Q: A phenylalanine on a strand, next to a loop arginine, marks this site on the bacterial phenol hydroxylase P0 protein. The binder is a nanobody, numbered sequentially along its chain.

The target sequence is: MNMQTTAPARFVKYVRVRSEPDARFVEFDFAINDPSLFVELIMPKDCFDVFCRRNEVVYMTEEQAEKNDEEAAKWRYGTEAELR

The starting nanobody is: QVQLQESGGGLVQAGGSLRLSCAASGRISSNYIMGWFRQAPGKEREFVAAIMLSDGSTKYVDSVKGRFTISRDNSKNTVYLEMNSLKPEDTAVYYCGASLFLPLSGSGPSDDVYWGQGTQVTVSS

Computed backbone of the complex, before any changes:
């Protein structure tokens, strides 16, 4: 299907918060366009709120987060001498 | 404008201890995070520890938990890294960073971070 759309921006910026809801350090994953290619960042809570608004972020879905966790688990188990 | 100066690096035998200092000149916003990073030859810079200037909350990379302690001295505008039970794998140039955010991975953004010049830590076996 060939459709022309008016797009505001070519980047979709994804966020996944890992810290507790009331944590002073907000620890989160940040990705542009591909949620699997994320970097981990930390920010003070107030700065995070501004960052999210300015970047018009999209939160990762549960499926995206779960897929990322499964890939990270492969790395942990594959790189450690597992007793398990 | 902020300038950071690390000190306290050196040569130490495995199992030994060192205390790194990072003195900041100029005013740093209380919303900033200060932290330590390290870079071994041929590797990307990696996060070690961070402390929130506003309330002293800390974060560590898993490989140093229980061995390293980050702290600050409010009166000296200085952040410290106490390194105990040092291993040869801890050998690196240690950098102090200050920013509104810090990357936890070596591929994270670093252009918005004030960096020090670095101090060499060498752990011999």
């Amino acid at each position: 299907m060939n459709m022309q759309t008016t797009a505001p921006a070519r980047f979709v910026k994804y966020v996944r918060v890992r810290s507790e809801p009331d944590a002073r350090f907000v620890e989160f994953d940040f990705a542009i366009n591909d949620p699997s290619l994320f970097v981990e960042l930390i920010m003070p809570k107030d700065c995070f709120d501004v960052f999210c608004r300015r970047n018009e972020v999209v939160y990762m879905t549960e499926e995206q987060a779960e897929k990322n966790d499964e890939e990270a688990a492969k790395w942990r188990y594959g790189t450690e001498a597992e007793l398990r | 404008q902020v300038q950071l100066q690390e000190s306290g690096g050196g040569l130490v035998q495995a199992g030994g201890s060192l205390r790194l200092s990072c003195a900041a000149s100029g005013r740093i916003s209380s919303n900033y995070i200060m932290g330590w990073f390290r870079q071994a030859p041929g590797k990307e810079r990696e996060f070690v520890a961070a402390i929130m200037l506003s309330d002293g909350s800390t974060k560590y990379v898993d490989s140093v938990k229980g061995r390293f302690t980050i702290s600050r001295d409010n009166s000296k505008n200085t952040v410290y890294l106490e390194m105990n039970s040092l291993k040869p794998e801890d050998t690196a140039v240690y950098y102090c960073g200050a920013s509104l955010f810090l990357p936890l991975s070596g591929s994270g953004p670093s252009d918005d971070v004030y960096w020090g010049q670095g101090t060499q830590v060498t752990v011999s076996s």

Where do things stand at the outset?

A: The starting nanobody has no reliably modelled position on the target. Each design is compared with the parent, meaning the best design so far. However believable, the structures and binding effects are computed, not measured.

Q: What does Ala50→Gly do in the nanobody's CDR2?

A: With the starting placement unresolved, Ala50 has no assignable contacts. The substitution is predicted to impair binding. The glycine design cannot be placed reliably either, so contacts offer no explanation.

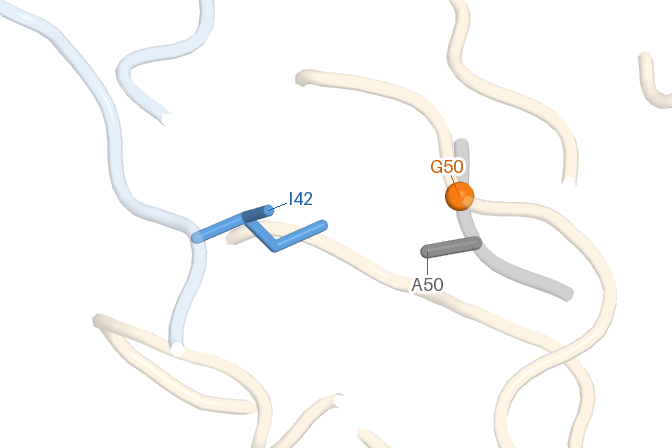
Ala50→Gly near target Ile42, with the old side chain in gray, the new residue in orange and the target in blue. Here and below, any dashes link polar atoms that lie close in one sampled model; only those that persist from model to model count as bonds in the text.

Q: And Ser107→Gly, in CDR3?

A: The partners of Ser107 are likewise unknown. Binding is predicted to stay about the same, and the parent stands. Gly107 makes no consistent contact with the target, which may be why it matters little.

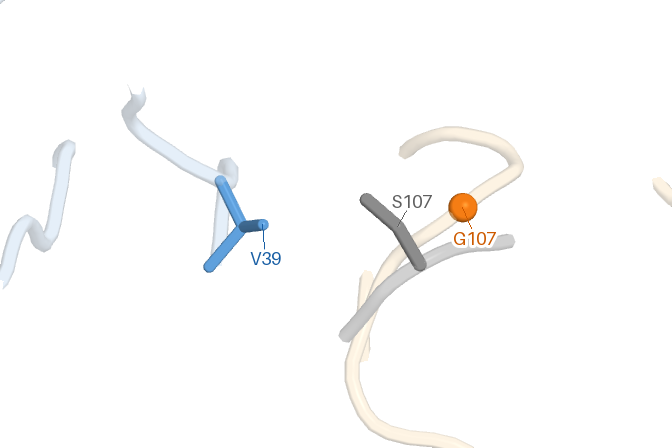
Ser107→Gly, shown with target Val39.

Q: What about Ile33→Leu, in CDR1?

A: Ile33 has no dependable contacts in this parent, and the substitution leaves predicted binding essentially unchanged. Leu33 is modelled against target Phe25, Ile42 and Pro44, a nonpolar patch that should suit either isomer.

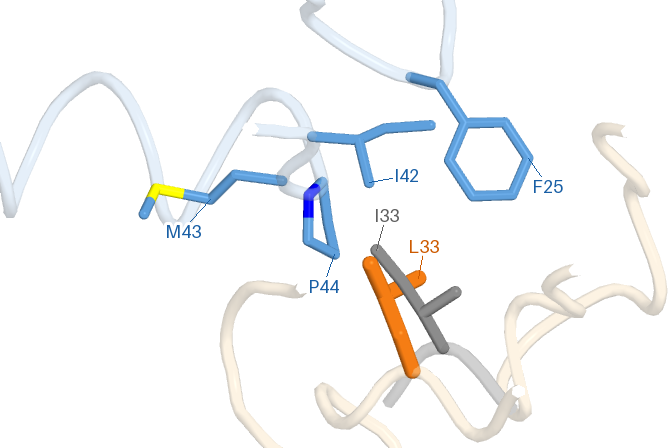
Ile33→Leu beside target Phe25, Ile42, Met43 and Pro44.

Q: How does Thr58→Leu fare in CDR2?

A: What Thr58 touches is uncertain. No real change in binding is predicted. The leucine design also lacks a trustworthy placement, and the starting sequence remains the parent.

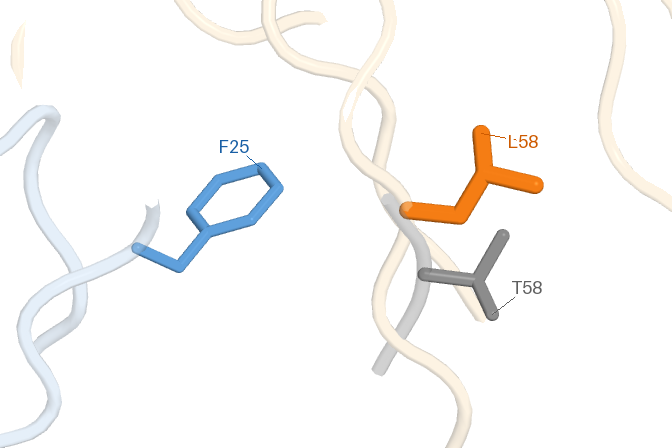
Thr58→Leu, shown with target Phe25.

Q: What happens with Leu100→Tyr, in CDR3?

A: Leu100 has no assignable partners either. This substitution is predicted to improve binding greatly, and the design becomes the parent. Tyr100 only grazes target Met43, Pro44 and the helix residue Cys47. An aromatic ring can sit favorably beside sulfur-containing side chains and proline, but such light contact does not fully explain so large a gain.

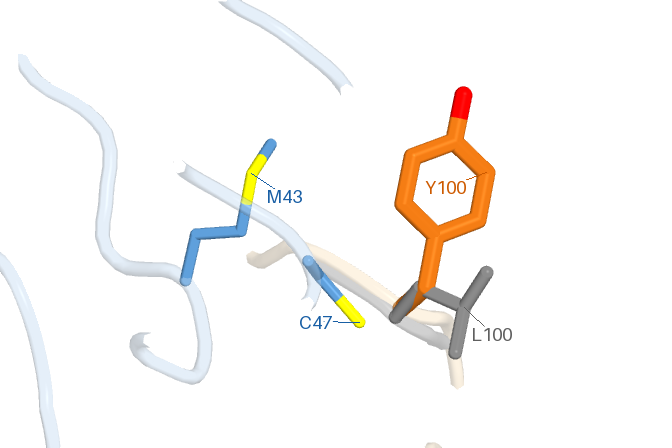
Leu100→Tyr beside target Met43 and Cys47.

Q: With Tyr100 in place, what does Ile33→Leu do?

A: Ile33 now rests on target Phe25, Ile42, Met43 and Pro44. Predicted binding holds level, so isoleucine stays. Leu33 keeps those partners except Met43, while binder Lys59 gains contact with target Glu27. These small shifts may offset each other.

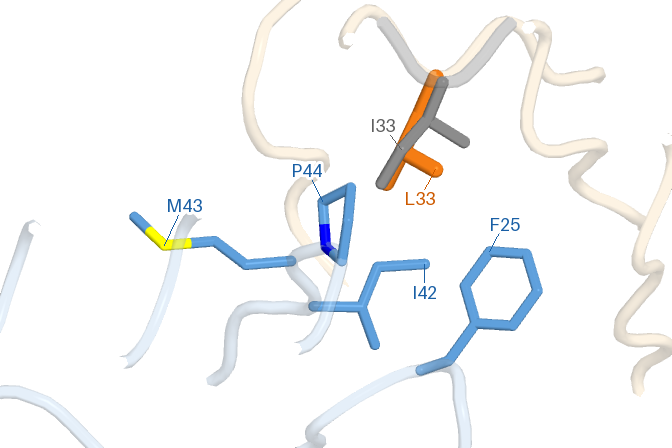
Ile33→Leu among target Phe25, Ile42, Met43 and Pro44.

Q: And Tyr100→Val?

A: Tyr100 lightly brushes target Met43, Pro44 and Cys47. Valine is predicted to impair binding and is not kept. It still skims Met43 and Pro44 but misses Cys47, which binder Asn31 now leans on. In this parent, a short branched side chain seems a poor substitute for the ring.

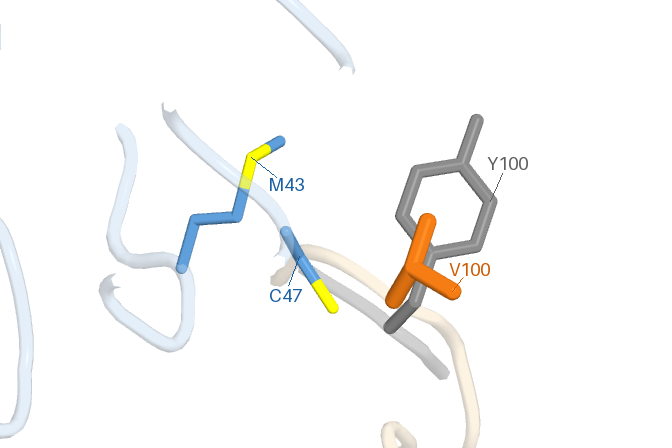
Tyr100→Val beside target Met43 and Cys47.

Q: What about Tyr100→Thr?

A: The tyrosine starts from the same light contacts, and the prediction is again impaired binding. Thr100 grazes target Met43, Pro44 and Cys47, and binder Asn31 settles against Cys47. Position 100 keeps its partners, so the contacts do not explain the loss, though side-chain size or shape might.

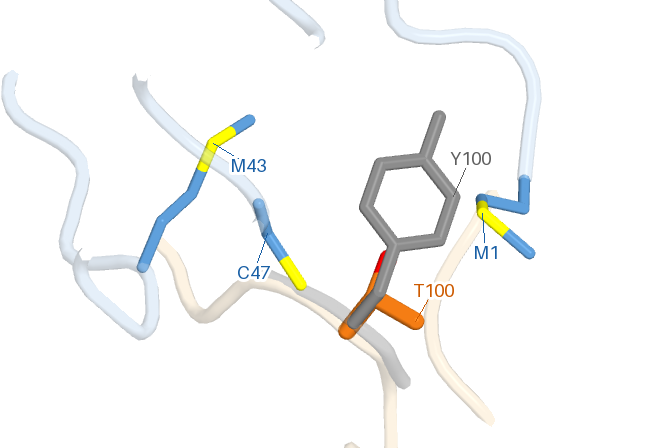
Tyr100→Thr, shown with target Met1, Met43 and Cys47.

Q: Further along CDR3, what comes of Leu102→Phe?

A: Leu102 lies against target Ile42, and their backbones share a hydrogen bond. Phenylalanine is predicted to improve binding, and it joins Tyr100 in the parent. Both interactions persist, although binder Ile33 loses touch with target Met43. The backbone bond needs no particular side chain, so the gain plausibly comes from the broader ring covering nonpolar Ile42 more fully.

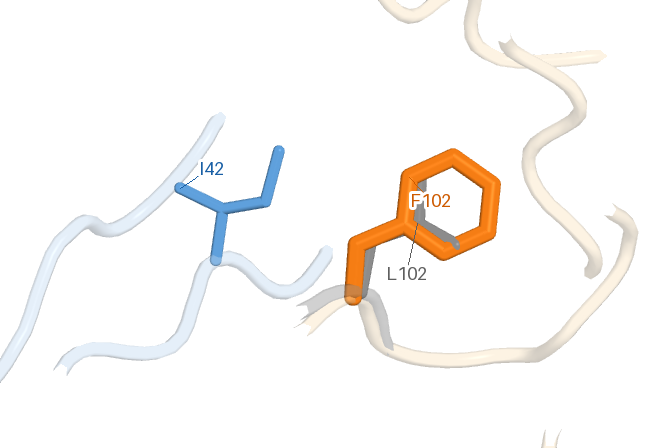
Leu102→Phe beside target Ile42.

Q: How does Ile33→Leu behave alongside Phe102?

A: Here Ile33 touches target Phe25, Ile42 and Pro44. The substitution is predicted to be neutral for binding and is not carried forward. Leu33 meets the same residues, as might be expected of an equally large hydrophobic side chain.

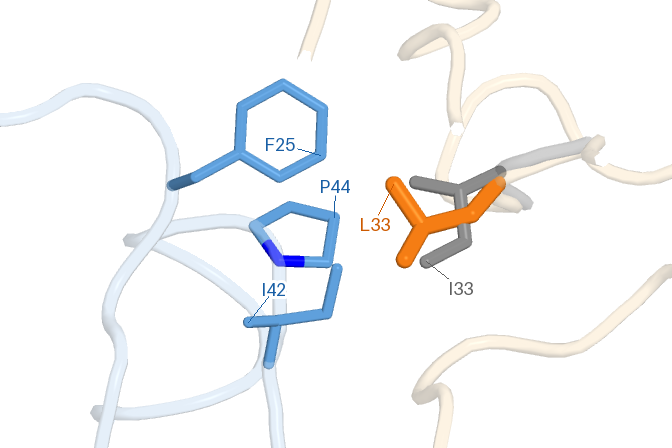
Ile33→Leu with target Phe25, Ile42 and Pro44.

Q: What does Ser57→Ala do in CDR2?

A: Ser57 sits against target Phe25. Little difference in binding is predicted, so serine remains. Ala57 contacts target Arg24 instead, and binder Ile33 slips away from target Ile42. The serine hydroxyl appears dispensable here.

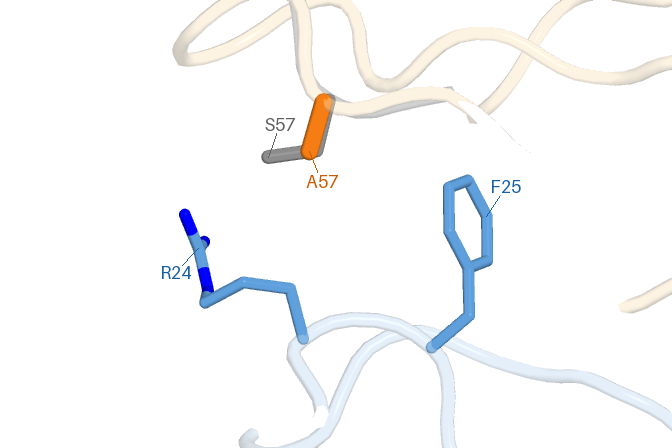
Ser57→Ala near target Arg24 and Phe25.

Q: And Tyr100→Thr, now that the parent carries Phe102?

A: Tyr100 still just reaches target Met43, Pro44 and Cys47. This time binding is predicted to be about unchanged, and the parent keeps tyrosine. Thr100 makes the same glancing contacts. Perhaps Phe102 steadies CDR3 enough that the ring at 100 matters less. A substitution's effect can depend on the sequence around it.

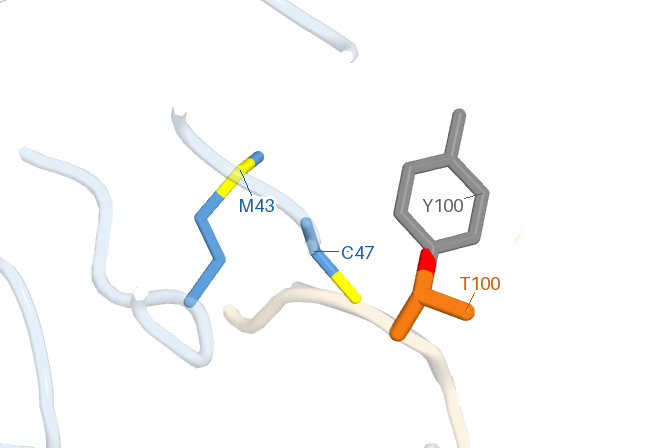
Tyr100→Thr beside target Met43 and Cys47.

Q: What happens with Ile33→Trp?

A: Ile33 nestles against target Phe25, Ile42 and Pro44. Tryptophan is predicted to impair binding severely. The nanobody no longer has a reliable placement, so no new contacts can be described. A space that accepts isoleucine or leucine probably cannot hold the much larger indole ring.

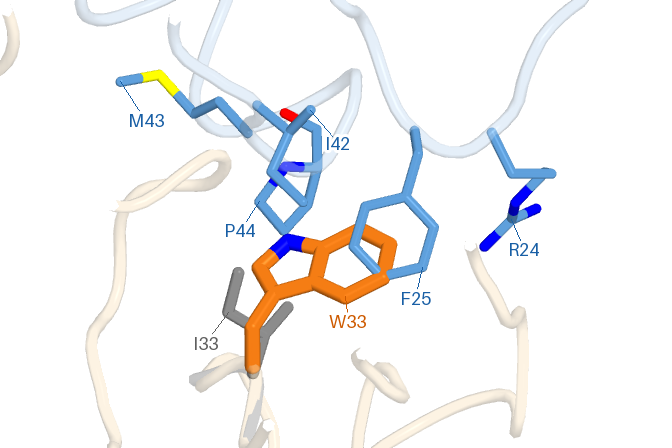
Ile33→Trp laid onto the earlier design's pose, with target Arg24, Phe25, Ile42, Met43 and Pro44.

Q: How about Met52→Ile, in CDR2?

A: Met52 lies across target Arg24, Phe25 and Pro44. Binding is predicted to improve, making this design the parent. Ile52 keeps those partners, while binder Ser57 gains target Arg24 and binder Ile33 loses target Ile42. Isoleucine is more compact and less flexible than methionine, so it may fit the same patch while giving up less freedom of motion.

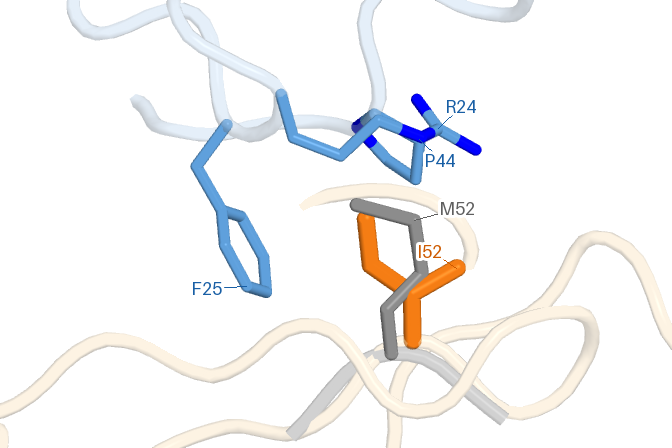
Met52→Ile against target Arg24, Phe25 and Pro44.

Q: With Ile52 present, what does Ile33→Leu do?

A: Ile33 now touches target Phe25 and Pro44. Predicted binding hardly moves, and the parent is retained. Leu33 adds contact with target Ile42, which suggests that an extra contact need not bring a benefit.

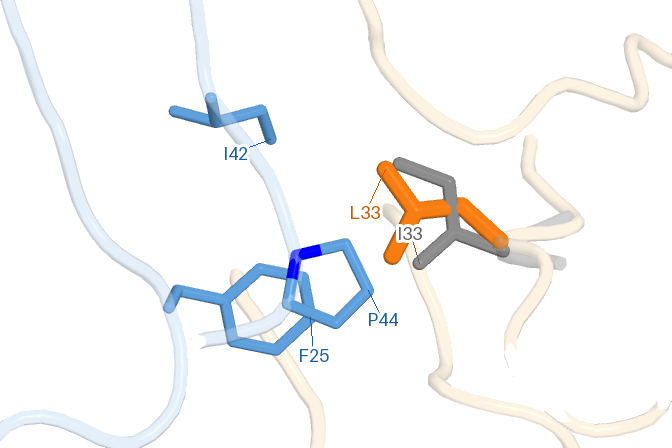
Ile33→Leu near target Phe25, Ile42 and Pro44.

Q: And Ile52→Phe?

A: Ile52 rests on target Arg24, Phe25 and Pro44. The substitution is predicted to impair binding, so isoleucine stays. Phe52 keeps Phe25 and Pro44 but trades Arg24 for target Cys47. The rigid ring may be unable to settle where methionine and isoleucine both fit.

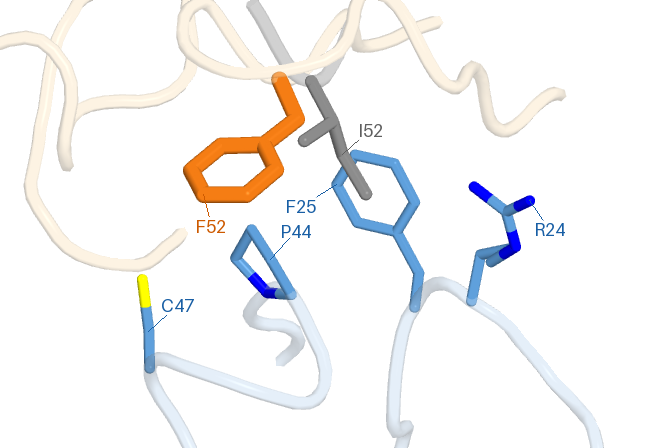
Ile52→Phe with target Arg24, Phe25, Pro44 and Cys47.

Q: What does Asn31→Ser do in CDR1?

A: Asn31 makes only faint contact with target Pro44 and Cys47. Serine is predicted to leave binding much as it is, and is not adopted. It brushes the same residues, suggesting a peripheral position where either small polar side chain serves.

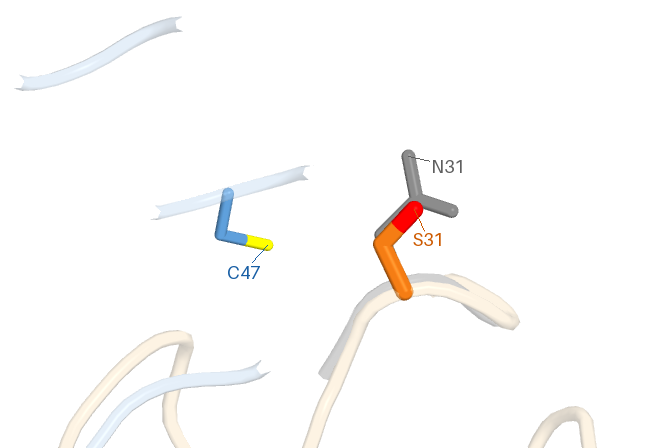
Asn31→Ser near target Cys47.

Q: Which design comes out best overall?

A: It is Met52→Ile + Leu100→Tyr + Leu102→Phe. Together these substitutions are predicted to improve binding greatly over the start, and the interface is modelled with confidence.

Its sequence is: QVQLQESGGGLVQAGGSLRLSCAASGRISSNYIMGWFRQAPGKEREFVAAIILSDGSTKYVDSVKGRFTISRDNSKNTVYLEMNSLKPEDTAVYYCGASYFFPLSGSGPSDDVYWGQGTQVTVSS

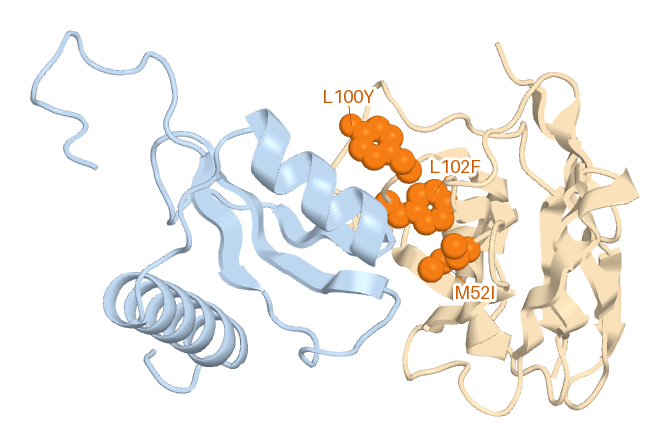
The whole final complex, with the target in pale blue, the binder in pale orange and the side chains that differ from the start as orange spheres.

Q: So what does this target want from a binder?

A: The predictions favor hydrophobic cover over target Phe25 and the strand from Leu41 to Pro44. CDR3 runs along that strand, with backbone hydrogen bonds from binder Phe102 to target Ile42 and from binder Leu104 to target Glu40. Binder Phe101 covers target Leu41 and Met43, and in the final model binder Tyr100 rests on target Met43 and Cys47. Aromatic rings are favored over leucine at binder positions 100 and 102, although threonine does about as well at 100 once Phe102 is present.

Around target Phe25 and Pro44, the predictions favor medium-sized aliphatic side chains on the binder: isoleucine at 52, and isoleucine or leucine at 33. Binder Ala50 also meets Phe25, and the nanobody's framework Phe47 meets target Ile42. Salt bridges join binder Asp55 to target Arg24 and binder Lys59 to target Glu27, though no substitution tests their worth.

The predictions argue against glycine at 50 and against valine or threonine at 100, at least in parents lacking Phe102. They also argue against phenylalanine at 52 and, most strongly, tryptophan at 33. Rings are favored along CDR3, while the positions facing target Phe25 and Pro44 are best kept compact.